Target, tRNA threonylcarbamoyladenosine biosynthesis protein TsaE from a Clostridiales bacterium: MTTHLLSNSPQATKRLGHQLAAQLSGGDVVLLCGTLGAGKSELARGIAEGLGVEGPVTSPTFTLLNIYHTKKAPLHHFDWYRIEDPEELVLAGLDEEIGGNSITLIEWHERAPELIPQNHLVITLTPTDEQGREITLNPVGDFRLIHLHADDGLEIIE

Starting minibinder: MKFKFSVEKKGDTTYIYIDLKDENGELHGVEIVVFDSKDGINISFYLPKNALKVFKEEDFEFLKNVFEKIKNSKSAKEVIEIIEKLIK

A model of the two together, with the target as the first chain:
């Protein structure tokens, strides 16, 4: 069952990330989908903040994997934008860092779809204007429903 | 294994470079960036864009071992010490 939201600002998108962080657990895999500049990194920052990450949470344009230690579970943030061959991930053993005891966020999963576990959450951000985003959450496989609520700048549609 | 190791610190961030010399004598860098705070540690891994062209299977095995041993580190000092042991 897909949940639809409207976010009217980067701050509202980050607040969605805070709600998600409260409900995510080790082993969860979240795919962040959308074009460049769609707000994937803003949502990832919100999730990291909600998990208590301190320090910079940067868009990893050149990074294959960022590991953040949290009080709850390690946060593993992949960005596969620059991956040309998934074998890069496999040979370096980075594919083994998906799921397990970590909360895993993957940007640009389309570059290595064969590495994605059966059970995952797909979050898609689509710009509606300069600041606004339409956001959908689609549980895949046995992934559980995530319970979201309206907040400042964040409106549930469906 | 012909890896070169260097470290640069800027504030709370430690940049670790592991450079591999290819058959033509050119250096190709793996970068590990560590942000170290009182409440946690952030570790980022960077491979060069041409990694599959320049790294052999044994190079990837070494890098995988480096990652496995540092991923649960609690400080930049610990990361550096682990890498120093592996390169020796």

All structures and binding changes here were computed from predicted interfaces, and none was measured.

## Trial 1: F35D+N72S

Binder F35, on strand 3, rested against the target loop E54, G55 and P56. Binder N72, in a loop, only grazed target H69. Scored against the starting design, F35D+N72S was predicted to be detrimental, and it was dropped.

D35 held no lasting contact, while S72 still grazed H69. Binder N42 also lost its hydrogen bond to the backbone of target E54. Replacing a broad ring with a short acid next to an acidic residue seemed the likelier cause, though the two edits were not separated.

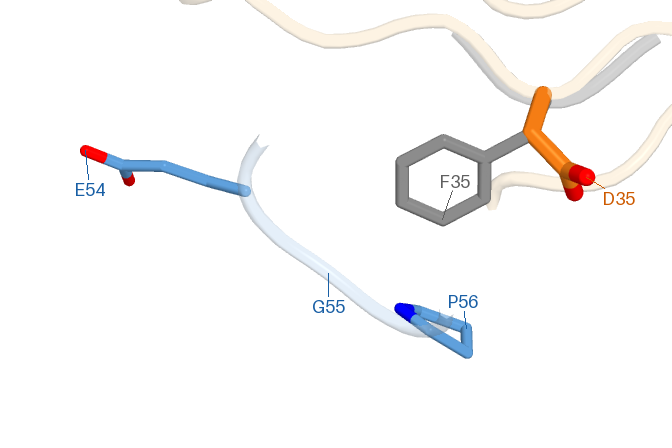
Close-up of F35D by target E54, G55 and P56, with the old side chain in gray, the new one in orange and target residues in blue. Only one of the repeated predictions is pictured each time, with dashes for its possible hydrogen bonds; the discussion ignores those that don't recur across predictions.

## Trial 2: F35K

The same binder ring over target E54, G55 and P56 was replaced with lysine. The prediction was that F35K likely disfavored complex formation, so the starting design remained the running best.

K35 only brushed target P56 and made no salt bridge with E54, and binder N42 again lost its bond to the E54 backbone. With both charges faring poorly here, I inferred that this glycine and proline surface suits a flat, nonpolar cover.

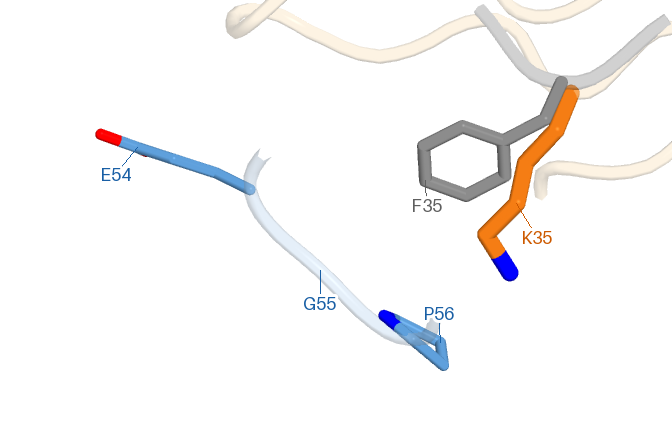
Close-up of F35K by target E54, G55 and P56.

## Trial 3: F45V

Binder F45, on strand 4, made backbone hydrogen bonds with target strand residues L64 and L65. I'd call F45V about neutral for predicted binding, and it was not kept.

V45 made the same bonds. Binder F67 traded its contacts with target L65, I67 and E97 for one with A92. Position 45 probably contributed mainly through its backbone, which valine, a good strand former, could present equally well.

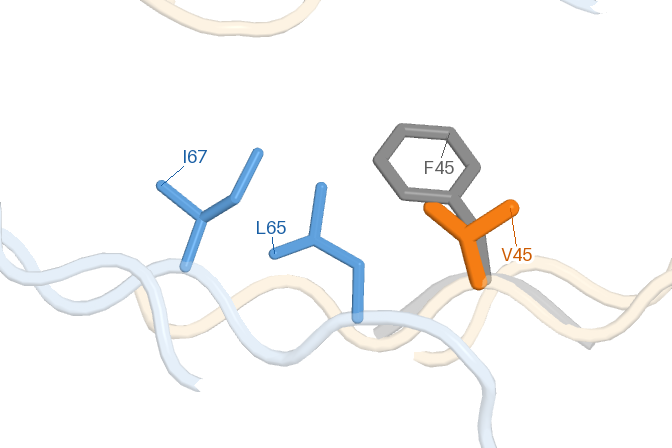
Close-up of F45V by target L65 and I67.

## Trial 4: L52Y

Binder L52, in the loop after strand 4, lay against target D85, E87 and E88. The L52Y variant gave a large loss in predicted affinity and was discarded.

The complex could no longer be modelled reliably, leaving no new contacts to read. A rigid, bulky ring may not have fitted where leucine sat at the start of the target's helix, but that remained a guess.

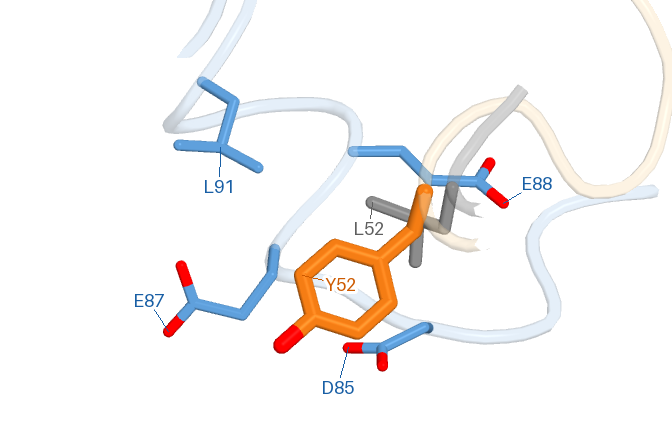
Close-up of L52Y by target D85, E87, E88 and L91.

## Trial 5: S44D+K71T

Binder S44, on strand 4, hydrogen-bonded to target N66. Binder K71, on helix 1, leaned on target E97 and formed a salt bridge with it. As for the outcome, S44D+K71T hurt predicted binding badly, and the running best stood.

No trustworthy placement of the binder emerged. Threonine could not have kept the salt bridge, and aspartate would have put a charge in the middle of the strand pairing. Either could have been costly, and together they made the binder more negative against an acidic site.

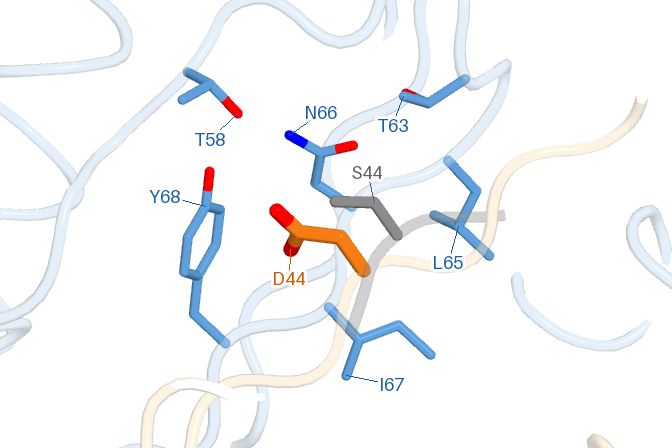
Close-up of S44D by target T58, T63, L65, N66, I67 and Y68.

## Trial 6: Y46F

Binder Y46, on strand 4, sat against target F62 and T63 and hydrogen-bonded to T63. When introduced into this binder, Y46F had little effect on predicted binding, so tyrosine stayed.

F46 kept both packing contacts and gave up the hydrogen bond. That suggested the ring did the useful work and the hydroxyl added little.

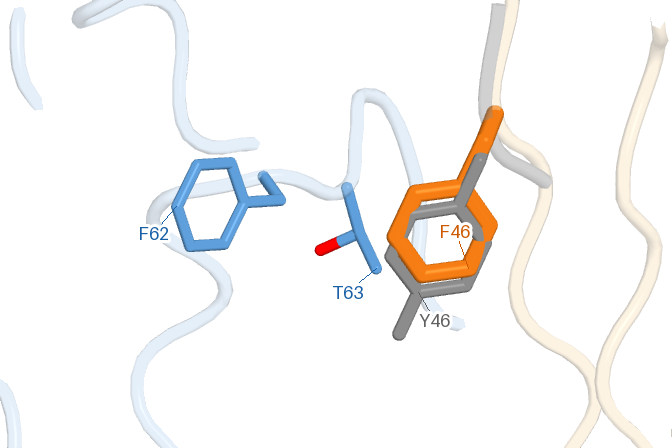
Close-up of Y46F by target F62 and T63.

## Trial 7: F60L

Binder F60, on helix 1, met target helix residues L91 and A92. The F60L variant was scored as strongly detrimental to predicted binding and was set aside.

The binder's position became too uncertain to interpret. Leucine is also hydrophobic, so I inferred that this patch needed the reach or flat face of phenylalanine as well.

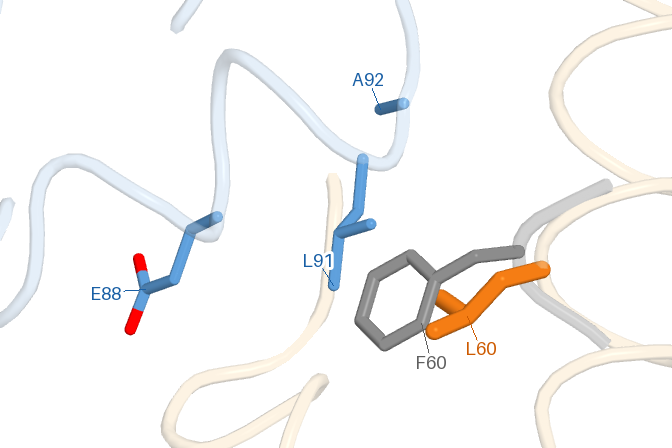
Close-up of F60L by target E88, L91 and A92.

## Trial 8: L52M+F60M

Both edits faced the same stretch of the target, where binder L52 touched D85, E87 and E88 and binder F60 touched L91 and A92. By the prediction, L52M+F60M likely disfavored complex formation, and neither edit was carried forward.

Again there was no dependable model of the complex. The drop was smaller than for L52Y or F60L, perhaps because flexible methionine can partly imitate the original shapes. The cost could not be divided between the two positions.

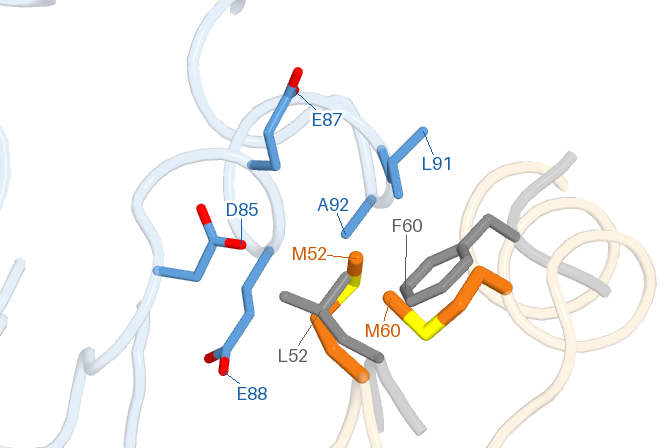
Close-up of L52M+F60M by target D85, E87, E88, L91 and A92.

## Trial 9: I43L

Binder I43, on strand 4, was hydrogen-bonded backbone to backbone with target I67. I'd call I43L a winner for predicted binding, and it became the running best.

L43 kept that pairing and added side-chain contact with I67. Leucine branches farther from the backbone than isoleucine, which may have let it reach its nonpolar partner. The preceding binder loop shifted too: K38 gained a backbone hydrogen bond to target E54, while D39 left the like charge of E54 and touched target T70. These changes may have shared in the gain.

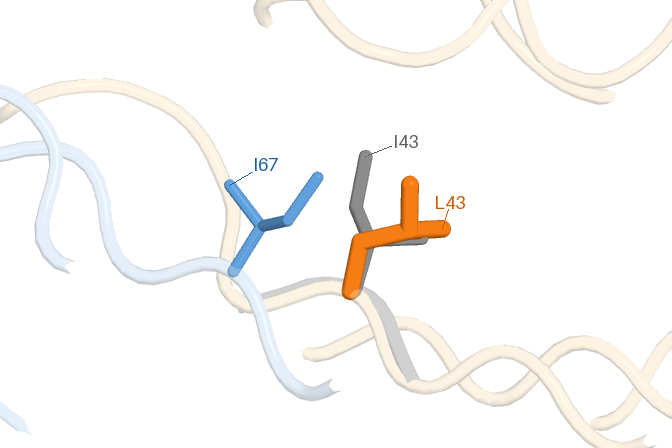
Close-up of I43L by target I67.

## Trial 10: L43R+S44K

In the running best, binder L43 both paired with and nestled against target I67, and binder S44 hydrogen-bonded to target N66. The L43R+S44K variant showed a loss in predicted affinity and was not adopted.

R43 kept both kinds of contact with I67. K44 still touched N66, but now also touched target T63 and hydrogen-bonded to T58 instead. Binder I41 lost its backbone bond to target H69, and binder F67 lost contact with target L65. Two long, charged side chains probably suited this uncharged stretch of strand poorly, although neither was tested alone.

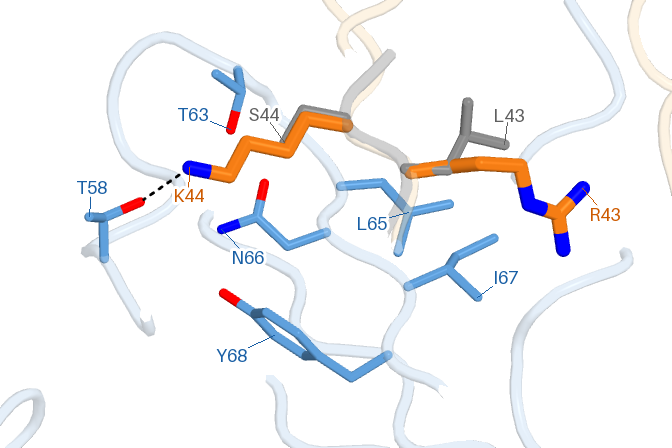
Close-up of L43R+S44K by target T58, T63, L65, N66, I67 and Y68.

## Trial 11: N42P+L52K

Binder N42, on strand 4, hydrogen-bonded to the backbone of target E54 and lay against Y68. Binder L52 sat by acidic target D85, E87 and E88. Taken together, N42P+L52K hurt predicted binding, leaving the I43L design as the running best.

K52 formed salt bridges with D85 and E87, made a backbone hydrogen bond to E88, and touched E88 and L91. P42 kept the Y68 contact but lost the bond to E54, and binder F35 and K38 lost contacts with the same target loop. Proline, which lacks a hydrogen-bond donor and distorts strands, may have outweighed a useful lysine, but the pair could not show that.

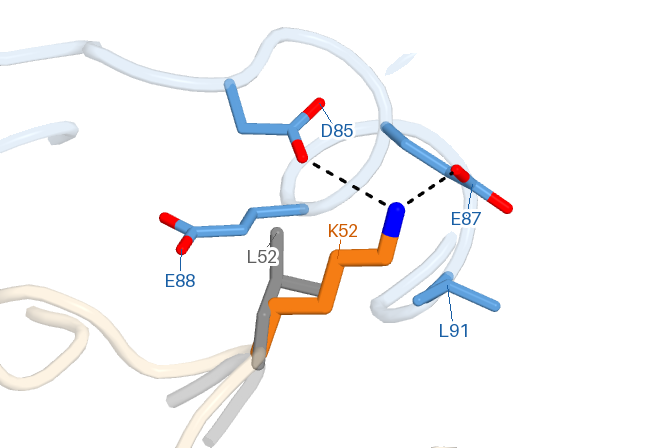
Close-up of L52K by target D85, E87, E88 and L91.

## Trial 12: K38R+L43Y

Binder loop residue K38 held target E54 through packing, a salt bridge and a backbone hydrogen bond. Binder L43 lay on target I67. When introduced into this binder, K38R+L43Y impaired predicted binding, and the pair was dropped.

R38 and Y43 reproduced their predecessors' contacts, so those did not explain the loss. Around target H69, backbone bonds from binder I41 and K71 gave way to bonds from D39 and N42. Both larger replacements for L43 had now accompanied a rearrangement there, hinting at limited room, though each came with a second edit.

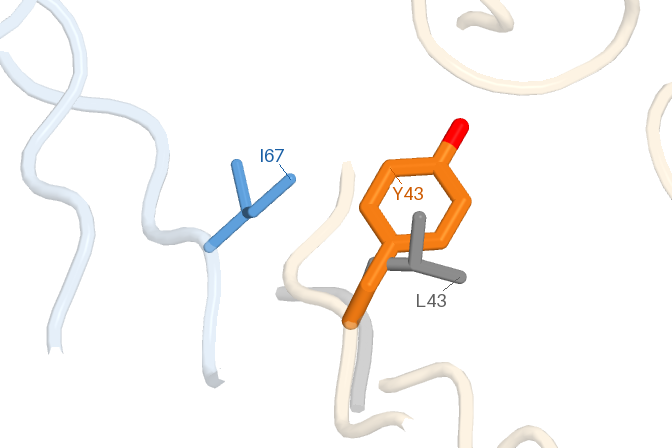
Close-up of L43Y by target I67.

## Trial 13: S37L+E68K

Binder S37, on strand 3, hardly reached target E54. Binder E68, on helix 1, sat close to the like charges of target E96 and E97. Once scored, S37L+E68K came out as beneficial for predicted binding, and both edits joined I43L in the new running best.

L37 settled against E54 and H69, and K68 formed a salt bridge with E96. Binder N42 gained a hydrogen bond to the H69 backbone, while binder K38 lost its hold on E54. Added packing and the switch from repulsion to attraction were both plausible causes, and neither edit could take the credit alone.

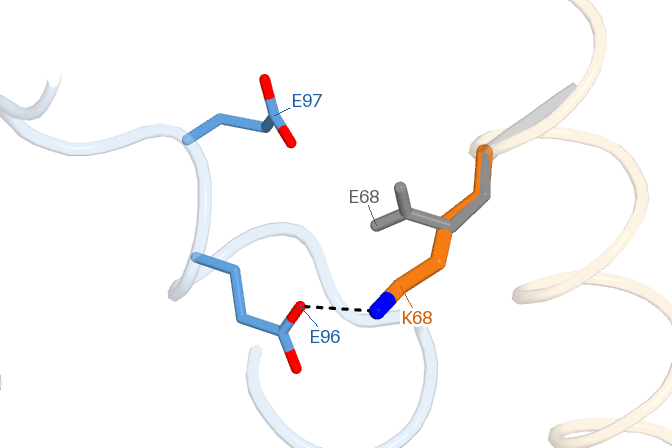
Close-up of E68K by target E96 and E97.

## Trial 14: K21L

Binder K21, on strand 2, had no persistent contact with the target. The prediction indicated that K21L likely disfavored complex formation, so lysine stayed.

L21 made no contact either, but the interface shifted. Binder L37 came away from target E54 and H69, and binder F35 from G55, while binder D39, F45 and E57 gained contacts with target H69, A92 and L91, respectively. The effect was presumably indirect, and the contacts did not reveal its cause.

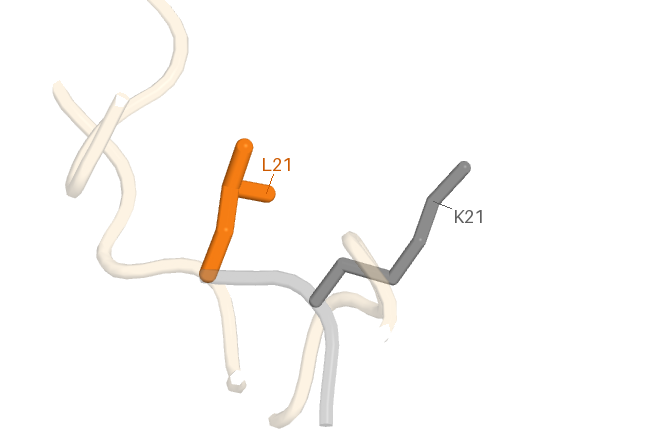
Close-up of K21L, with the old binder laid onto the new pose and no target residue near enough to draw.

## Trial 15: H28Q

Binder H28, on strand 3, was not in regular contact with the target. I'd call H28Q neutral for predicted binding, and it was not carried forward.

Q28 also stayed clear of the target, and no contacts changed elsewhere. A polar-for-polar swap off the interface apparently disturbed little.

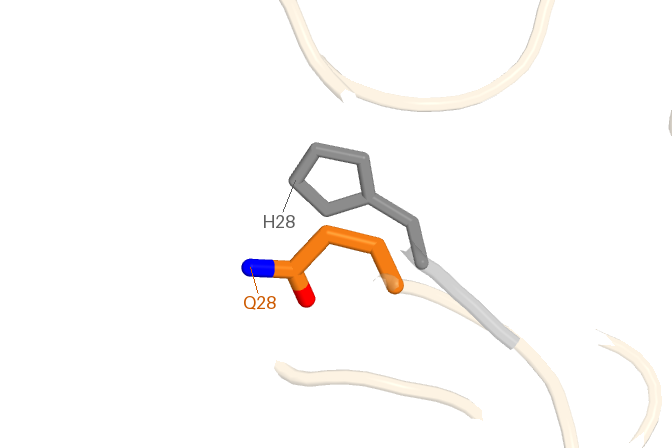
Close-up of H28Q, with no target residue near enough to draw.

## Trial 16: K21L+E61Y

Neither binder K21 on strand 2 nor binder E61 on helix 1 touched the target consistently. The K21L+E61Y variant gave a loss in predicted affinity, and the running best was unchanged.

Neither new side chain engaged the target. Binder F35 lost target G55 and P56, binder L37 lost H69, and binder D39 moved near the like charge of target E54. This resembled the shift with K21L alone, suggesting that the same edit was at work and that E61Y did not rescue it.

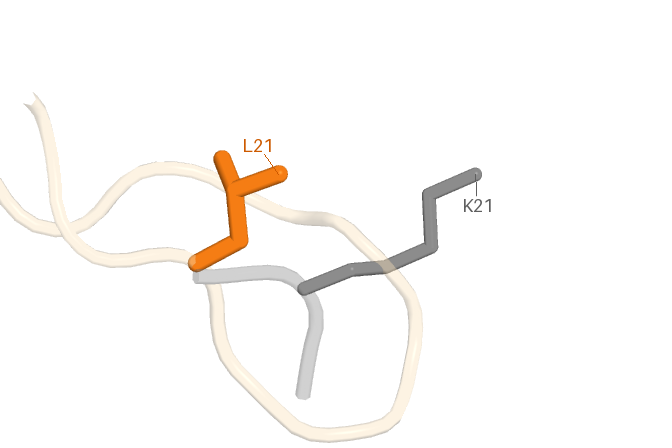
Close-up of K21L, with the old binder laid onto the new pose and no target residue near enough to draw.

## The final design and what the target wants

The overall best carried S37L+I43L+E68K. It was predicted to bind far better than the starting design, with a confidently modelled interface.

Final sequence: MKFKFSVEKKGDTTYIYIDLKDENGELHGVEIVVFDLKDGINLSFYLPKNALKVFKEEDFEFLKNVFKKIKNSKSAKEVIEIIEKLIK

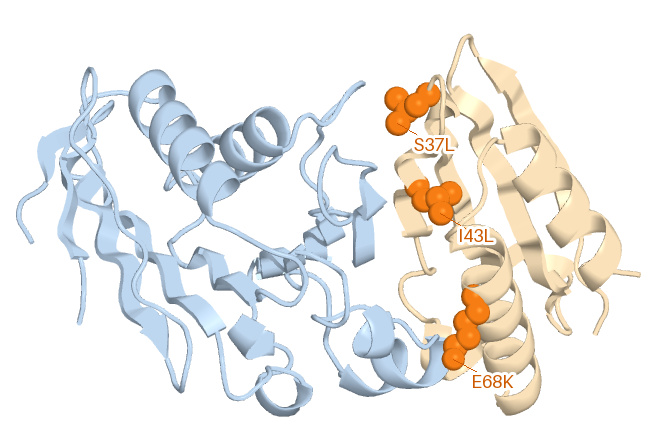
The whole final complex, with the target in pale blue, the binder in pale orange and the side chains that differ from the start as orange spheres.

The predictions favored a binder strand paired with target L64 to I67 through the backbones of binder positions 43 and 45. Along it, they favored leucine at 43, an aromatic ring at 46, and the small polar N42 and S44 as hydrogen-bonding partners. The ring at 45 and the hydroxyl at 46 appeared dispensable.

On one flank, the favored design covered target G55 and P56 with binder F35, and target E54 and H69 with binder L37. On the other, binder L52 and F60 met the target from D85 to L91, and neither took a tested replacement without a predicted loss. Binder F67 lay against target L65, I67, L94 and E97, while binder lysines 64, 68 and 71 paired with acidic target E96 and E97.

The predictions argued against charge at binder position 35, tyrosine at 52, leucine at 60 and leucine at the non-contacting position 21. Less certainly, because the edits came in pairs, they disfavored proline at 42, larger residues at 43, charge at 44 and losing the lysine at 71. Overall, they favored positive charge facing target E96 and E97, with closely fitting, uncharged side chains along the paired strand.